The target was a Nudix hydrolase domain-containing protein from Bacteroidota: MKKIIKAGGGLVRNGEGELLLIFRRGKWDLPKGKLDEGETIEACALREVEEETGVKHLALGELISVTWHEYFDKWVGEDVIKETHWFKMDVAGVPALVPQTEEDITAIEWTKKSDLPKRMEQSYITIIDVLEESGWLPMDNLG

The starting antibody Fv, numbered sequentially along each chain, was: VH: QVQLVQSGAEVKKPGSSVKVSCKASGGVSSFVPAHWVRQAPGQGLEWIGRIRPGNGNTNYNQKFKGRATITADKSTSTAYMELSSLRSEDTAVYYCARSDYFINRTIAYWGQGTLVTVSS VL: QIQLTQSPSSLSASVGDRVTITCSASSSVLAMYWYQQKPGKAPKAWIYYTSKLESGVPSRFSGSGSGTDYTLTISSLQPEDFATYYCQQVNNLRYTFGGGTKVEIK

Predicted starting complex, target first:
């Protein structure tokens, strides 16, 4: 049985209705990170968004989805399963963005809903699923 | 091993409704989507809809909008599909299924199927 | 909703033949998923993410394609490959299946 690592992440909407995306290793992704000891998954999600992007004063919303993916974890030294809990989050205004370069994040942006299909051409299918589940990607027939 | 066991075959009259149940065992998470797929005799597969049991979110094939209702009971690991205003063309084997954990777009675990016959 | 058209609807081929099944989407999709179904049984997941074989699927099976046009190929048909094959896509959490391709051994 492979070890399960819990993680928390966020779908963050700003005051202009834009979504927070990060660019890491050639792909657009959502901010997320591993659960610390003694931490609730909700607190983890809020903390990781702030750490990776510099966005503060997040209002936590509902749990949208849980996803699982297998990967080799350098810190654990073995193949693990990451169980990521994805939360809706809101923040006022259009906060400044500060990428965490230690996590190989090379860009962060507030992305207009209309630009999401283009960004998802360079993303993961699991992220596309989460965006569809949340309503960020259109509910109308996509072409 | 994930196993899906469905309720038994049903014979229905046109205009009535049917509710098929599907109990999951083997430790499937409530955040893994549950699907309903039907197959009329000699025909192909037709997706009806899905539910994420953990939060109750549903999506339906447009063809079944207004007639199909998919629900789930997390405490019993059971999903349900109710189809109303039945017609003879609704005669089919109805499968429940669950997505793969890692590749949610793959419908990986399938029940045995429930034959629903609609005749006057 | 995106419609999937499979071609051919049925085919007969000899053991050892190369068989190609096509699946055409009404608009561009991200990936294609394939299922094998034998008579009287539920479908089995067969190919995911267009080209990745499910565990236990023989290497004679392959998948390819992009955009609207996808294929499943059996390089050397075997008697156990007699089945109906379905393609499937998902877009905006809505799933569709193709009409199926029945493969019969001559």
């Amino acid at each position: 049985m492979k070890k399960i690592i819990k993680a928390g992440g966020g779908l963050v909407r700003n005051g202009e209705g834009e979504l927070l995306l990060i660019f890491r290793r050639g792909k657009w992704d959502l901010p997320k990170g591993k659960l610390d000891e003694g931490e609730t998954i909700e607190a983890c999600a809020l903390r990781e968004v702030e750490e990776e992007t510099g966005v503060k004063h997040l209002a936590l919303g509902e749990l949208i989805s849980v996803t699982w993916h297998e990967y080799f974890d350098k810190w654990v030294g073995e193949d693990v399963i990451k169980e990521t809990h994805w939360f809706k989050m809101d923040v006022a205004g259009v906060p400044a963005l500060v990428p965490q370069t230690e996590e190989d994040i090379t860009a962060i942006e507030w992305t207009k809903k209309s630009d999401l299909p283009k960004r998802m051409e360079q993303s993961y299918i699991t992220i596309i699923d989460v965006l569809e589940e949340s309503g960020w990607l259109p509910m109308d027939n996509l072409g | 091993q994930v196993q899906l066991v469905q309720s038994g075959a049903e014979v229905k009259k046109p205009g009535s409704s049917v509710k098929v149940s599907c109990k999951a065992s083997g430790g499937v998470s409530s955040f893994v989507p549950a699907h309903w797929v039907r197959q009329a005799p000699g025909q192909g597969l037709e997706w009806i809809g899905r539910i994420r049991p953990g939060n109750g979110n549903t999506n339906y094939n447009q063809k079944f909008k207004g007639r199909a209702t998919i629900t789930a009971d997390k405490s019993t690991s059971t999903a349900y599909m109710e189809l109303s205003s039945l017609r003879s063309e609704d005669t089919a084997v109805y499968y429940c299924a669950r997505s793969d954990y890692f590749i949610n777009r793959t419908i990986a675990y399938w029940g045995q199927g429930t034959l629903v016959t609609v005749s006057s | 909703q995106i419609q999937l058209t499979q071609s051919p609807s049925s085919l007969s081929a000899s053991v050892g033949d190369r068989v190609t099944i096509t699946c055409s989407a009404s608009s561009s999709v991200l990936a294609m998923y394939w299922y094998q179904q034998k008579p009287g049984k539920a479908p089995k997941a067969w190919i995911y993410y267009t080209s990745k074989l499910e565990s236990g699927v023989p290497s004679r099976f392959s998948g390819s394609g992009s955009g609207t046009d996808y294929t499943l190929t059996i390089s050397s048909l075997q008697p156990e490959d007699f089945a109906t094959y379905y393609c499937q896509q998902v877009n905006n959490l809505r799933y569709t299946f193709g009409g199926g391709t029945k493969v019969e051994i001559k």

All structures and binding effects described here were computed, not measured.

The first candidate carried the light-chain replacement R94W, at a CDR-L3 arginine that only grazed target M139. It was predicted to be harmful, so the starting design remained the template, the best design so far. The tryptophan found no steady partner, light-chain L30 lost contact with target I128, and light-chain L93 lost its backbone hydrogen bond to target E132. The bulky double ring may have disturbed the surrounding loops.

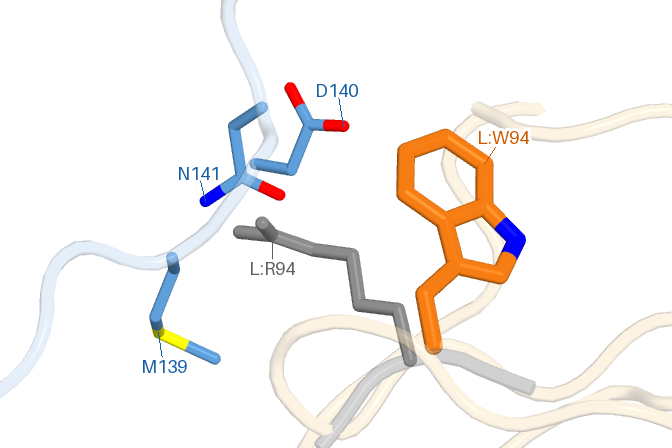
Light-chain R94W is shown near target M139, D140 and N141, with the old side chain gray, the new one orange and target residues blue. Each close-up shows one of several predicted models, with close polar atoms joined by dashes; the text counts only contacts that most of the models share.

In the same loop, light-chain N92 hydrogen-bonded through its backbone to target E132, bonded to the backbone of target P138 and M139, and rested against M139. Its replacement N92Y was predicted to be severely damaging. The complex could not be modelled reliably, but an aromatic ring plausibly could not reproduce the close backbone bonding of a small amide.

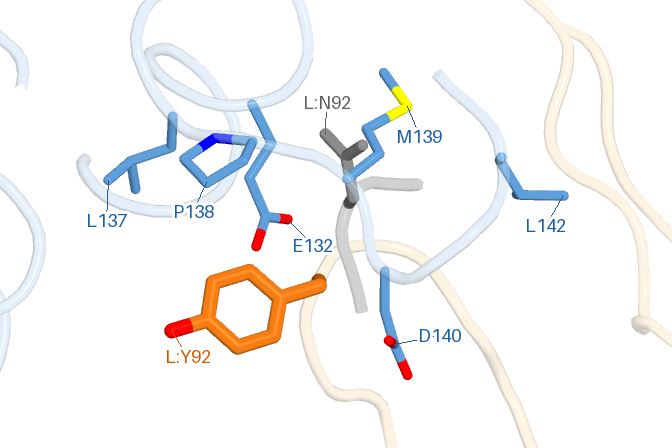
Light-chain N92Y is shown with target E132, P138, M139 and their neighbours.

Heavy-chain N55S shortened a CDR-H2 asparagine that hydrogen-bonded to the backbone of target I64. By the model, this candidate was far less likely to bind than the template. No dependable arrangement emerged; serine, although polar, may have been too short to reach the target strand.

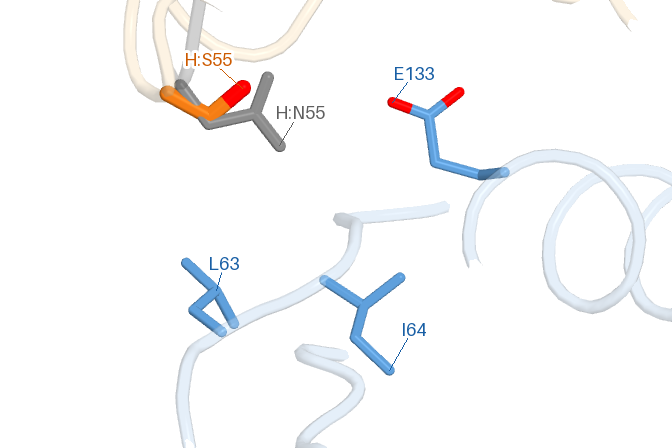
Heavy-chain N55S appears beside target L63, I64 and E133.

Light-chain N92M put a flexible, nonpolar side chain in place of the asparagine that engaged target E132, P138 and M139. The prediction was that it would be very harmful, and the binding geometry was left uncertain. Since methionine and tyrosine both fared badly, the position probably needed asparagine's compact hydrogen-bonding group.

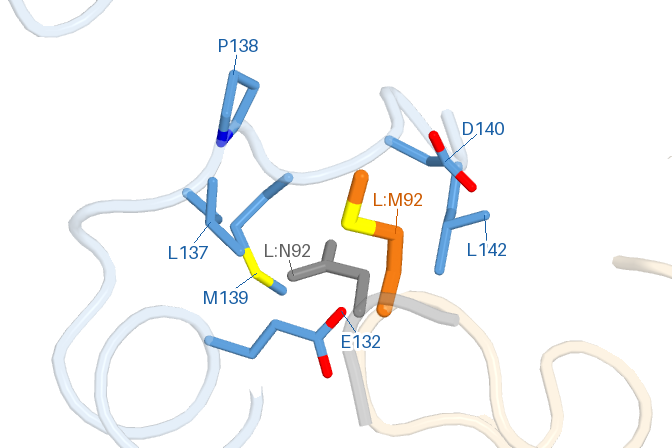
Light-chain N92M is drawn with target residues including E132, P138 and M139.

Heavy-chain R50 in CDR-H2 formed a salt bridge with E133, on a target helix. The replacement R50S was predicted to be damaging. No trustworthy structure was available to explain why, though a short, neutral serine could not have supplied that charge pairing.

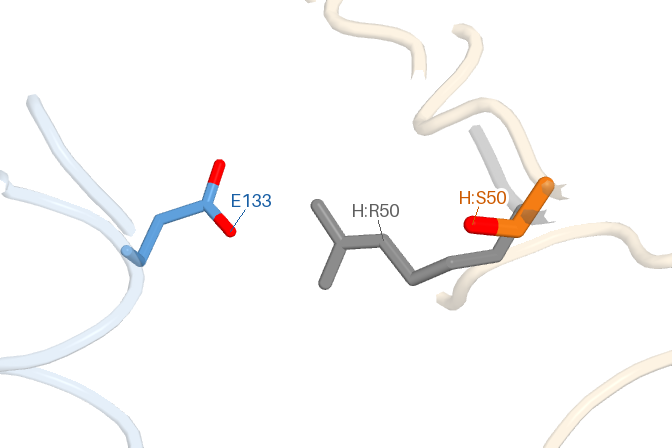
Heavy-chain R50S is shown with target E133.

Nearby, heavy-chain R52 also formed a salt bridge with target E133 and lay against it. R52K was predicted to be tolerated, with no clear gain, and the template kept its arginine. Lysine preserved the salt bridge without the packing, suggesting that the two long, positive side chains were roughly interchangeable here.

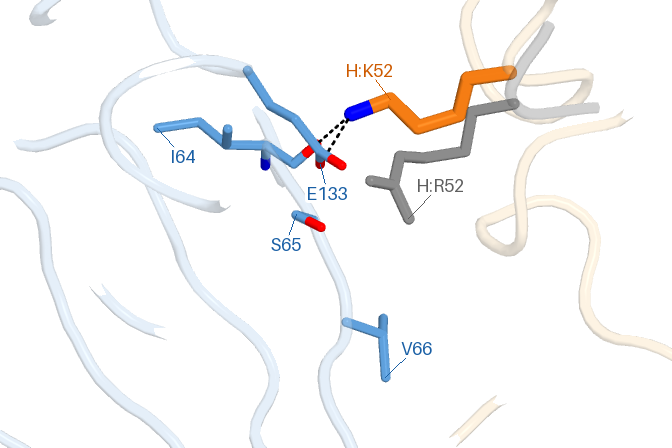
Heavy-chain R52K appears with target I64, S65, V66 and E133.

Heavy-chain F31L altered a CDR-H1 phenylalanine that lay across target L63, S65 and V66. The model made this candidate much less likely to bind and could not place it with confidence. Leucine is hydrophobic too, so the missing ingredient was probably the broad, flat surface of a ring.

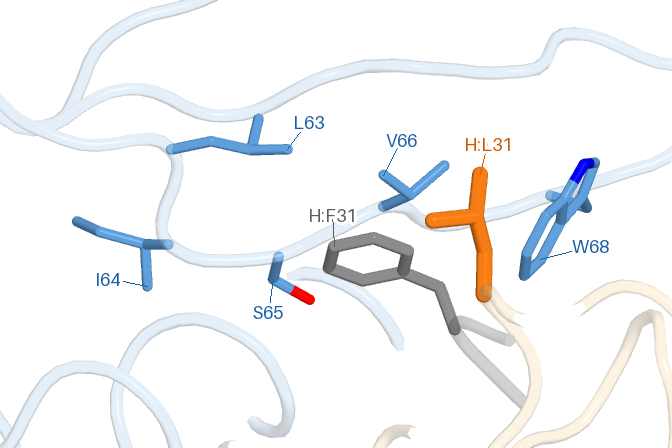
Heavy-chain F31L is shown against target L63 to V66 and W68.

Heavy-chain F31W instead enlarged the ring that covered target L63, S65 and V66. It was predicted to be highly advantageous, and this candidate became the template. Tryptophan kept those contacts and added target I64, although light-chain L93 lost its backbone hydrogen bond to target E132. The progression from leucine through phenylalanine to tryptophan suggested that this stretch of the target rewarded aromatic area.

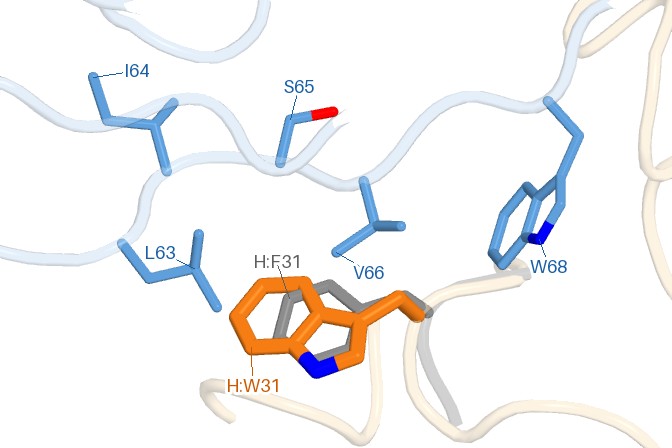
Heavy-chain F31W is shown against target L63 to V66 and W68.

In the new template, heavy-chain F102 in CDR-H3 touched the target strand residues W68, H69, E70 and I81. The replacement F102L was predicted to be helpful and was carried forward. Leucine gave up E70 but held the others, while neighbouring heavy-chain Y101 gained contact with target I81. A smaller side chain may have let the loop settle more comfortably against the strands.

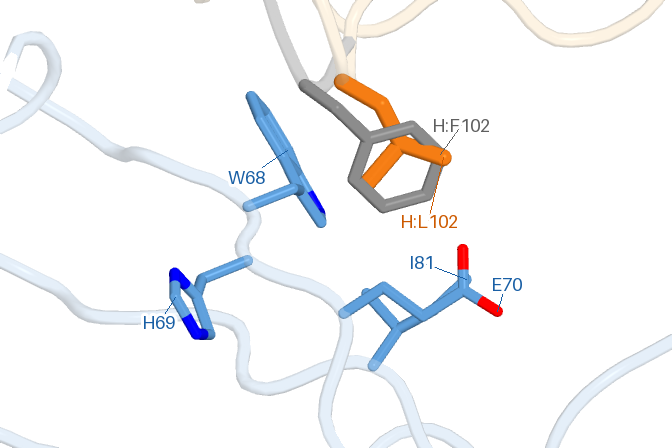
Heavy-chain F102L is drawn among target W68, H69, E70 and I81.

Heavy-chain R52N removed the charge from a residue that, by this stage, hydrogen-bonded to the backbone of target I64 besides packing and pairing with target E133. The candidate was more likely to bind, by the model, and took over as the template. Asparagine touched E133 and hydrogen-bonded to it, while heavy-chain N55 gained a hydrogen bond to E133 and heavy-chain N57 gained one to its backbone. With heavy-chain R50 already supplying a positive charge, a shorter, neutral residue may have fitted better around the glutamate.

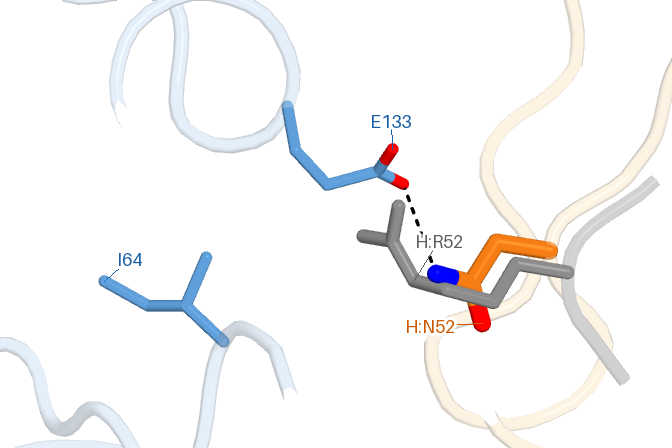
Heavy-chain R52N appears beside target I64 and E133.

Heavy-chain Y101T exchanged the CDR-H3 tyrosine that leaned on target W68 and I81 for a small, branched residue. This was predicted to be strongly damaging relative to the template. Threonine still reached W68 but not I81, and heavy-chain N57 lost a hydrogen bond to target E133. The ring probably spanned the hydrophobic patch and helped position the rest of the heavy chain.

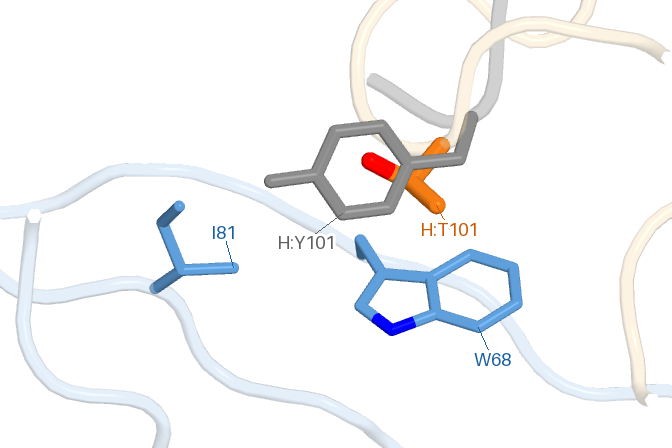
Heavy-chain Y101T is shown with target W68 and I81.

Light-chain R94Y changed an arginine that had no lasting target contact in the current template. The replacement was predicted to be harmless but offered no advantage, and it was not kept. Tyrosine did not engage the target either. Its smaller ring may have been easier to accommodate than tryptophan's, although the two were tried in different templates.

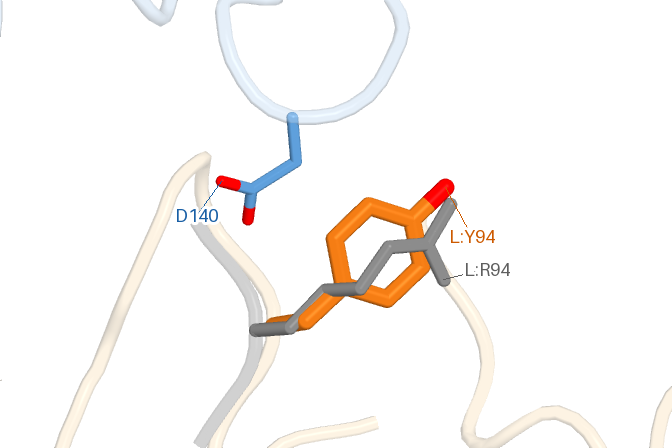
Light-chain R94Y is drawn near target D140.

Heavy-chain N52L put a nonpolar residue of similar size in place of the asparagine that touched and hydrogen-bonded to target E133. By the model, this candidate was about as likely to bind as the template, which stayed unchanged. Leucine still lay against E133, but the hydrogen bonds to it from heavy-chain positions 52, 55 and 57 disappeared. The earlier gain from R52N therefore probably owed more to removing a long, positive side chain than to those bonds.

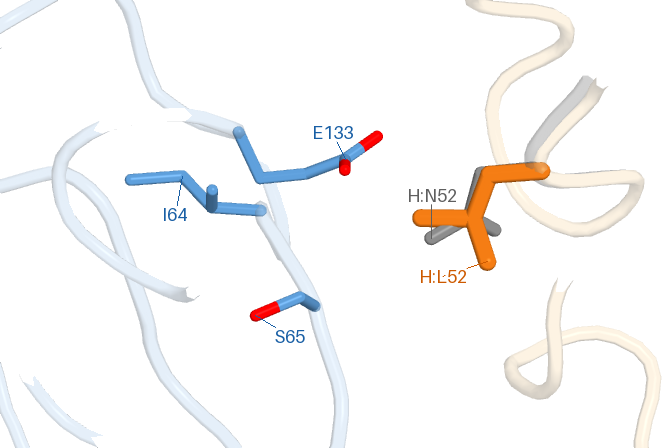
Heavy-chain N52L appears with target I64, S65 and E133.

Heavy-chain I103, in CDR-H3, made no consistent contact with the target. I103S was predicted to be tolerated, without benefit, and the template retained isoleucine. Serine likewise found no partner, which probably explained why so large a change in chemistry mattered so little.

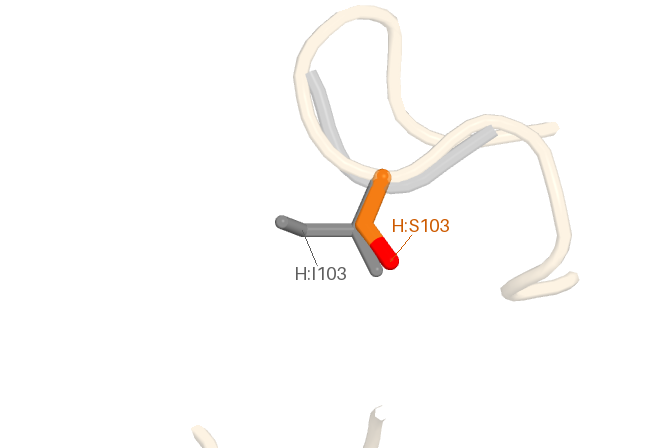
Heavy-chain I103S is shown with no target residue close enough to be drawn.

Heavy-chain L102V trimmed the leucine that contacted target W68, H69 and I81. It was predicted to be harmless, though no improvement, so leucine stayed. Valine touched only I81. Since both aliphatic residues fared alike and leucine had outperformed phenylalanine, modest size seemed to matter more here than breadth of contact.

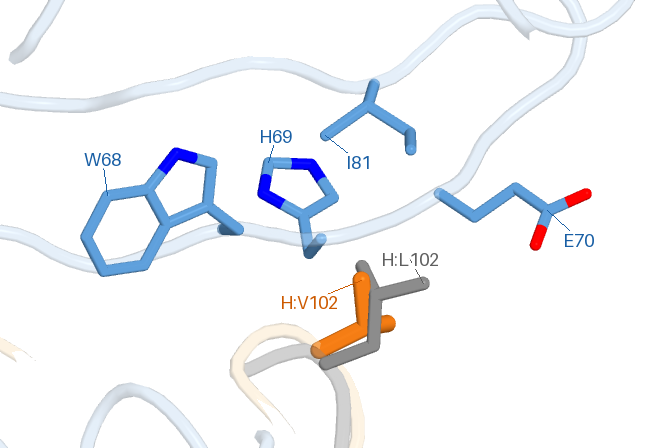
Heavy-chain L102V is drawn among target W68, H69, E70 and I81.

The best design overall combined heavy-chain F31W, R52N and F102L. By the model, it was far more likely to bind than the starting antibody, and its interface was predicted with confidence. Its sequence was: VH: QVQLVQSGAEVKKPGSSVKVSCKASGGVSSWVPAHWVRQAPGQGLEWIGRINPGNGNTNYNQKFKGRATITADKSTSTAYMELSSLRSEDTAVYYCARSDYLINRTIAYWGQGTLVTVSS VL: QIQLTQSPSSLSASVGDRVTITCSASSSVLAMYWYQQKPGKAPKAWIYYTSKLESGVPSRFSGSGSGTDYTLTISSLQPEDFATYYCQQVNNLRYTFGGGTKVEIK

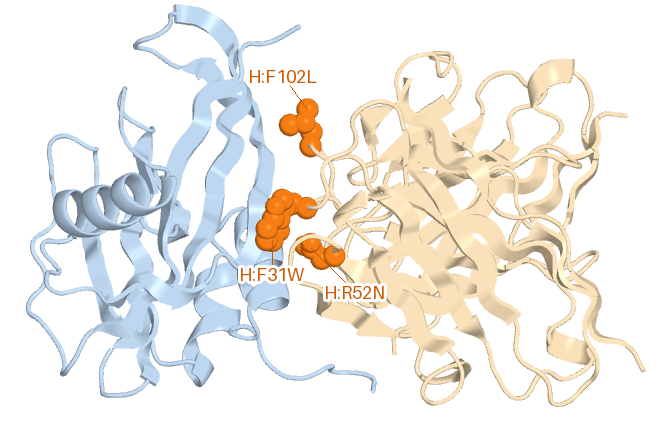
The whole final complex is shown with the target pale blue, the binder pale orange and the side chains that differ from the start as orange spheres.

On the target's strands, the predictions favored aromatic residues in specific places: tryptophan at heavy-chain 31, covering target L63 to V66 and W68, and tyrosine at heavy-chain 101, spanning target W68 and I81. Heavy-chain 102 did best with an aliphatic residue such as leucine or valine. Around target E133, they favored arginine at heavy-chain 50 and a shorter, neutral residue, polar or not, at heavy-chain 52. Asparagine was preferred at heavy-chain 55 and light-chain 92, where it bonded to the target's backbone. Heavy-chain R105 also formed modelled salt bridges with target D129 and E132, but was never varied.

The predictions argued against giving up the rings at heavy-chain 31 and 101, removing the charge at heavy-chain 50, or replacing either of those asparagines. Heavy-chain 103 and light-chain 94, which had little contact with the target, offered no predicted gain in the variants tried, and tryptophan at light-chain 94 was best avoided.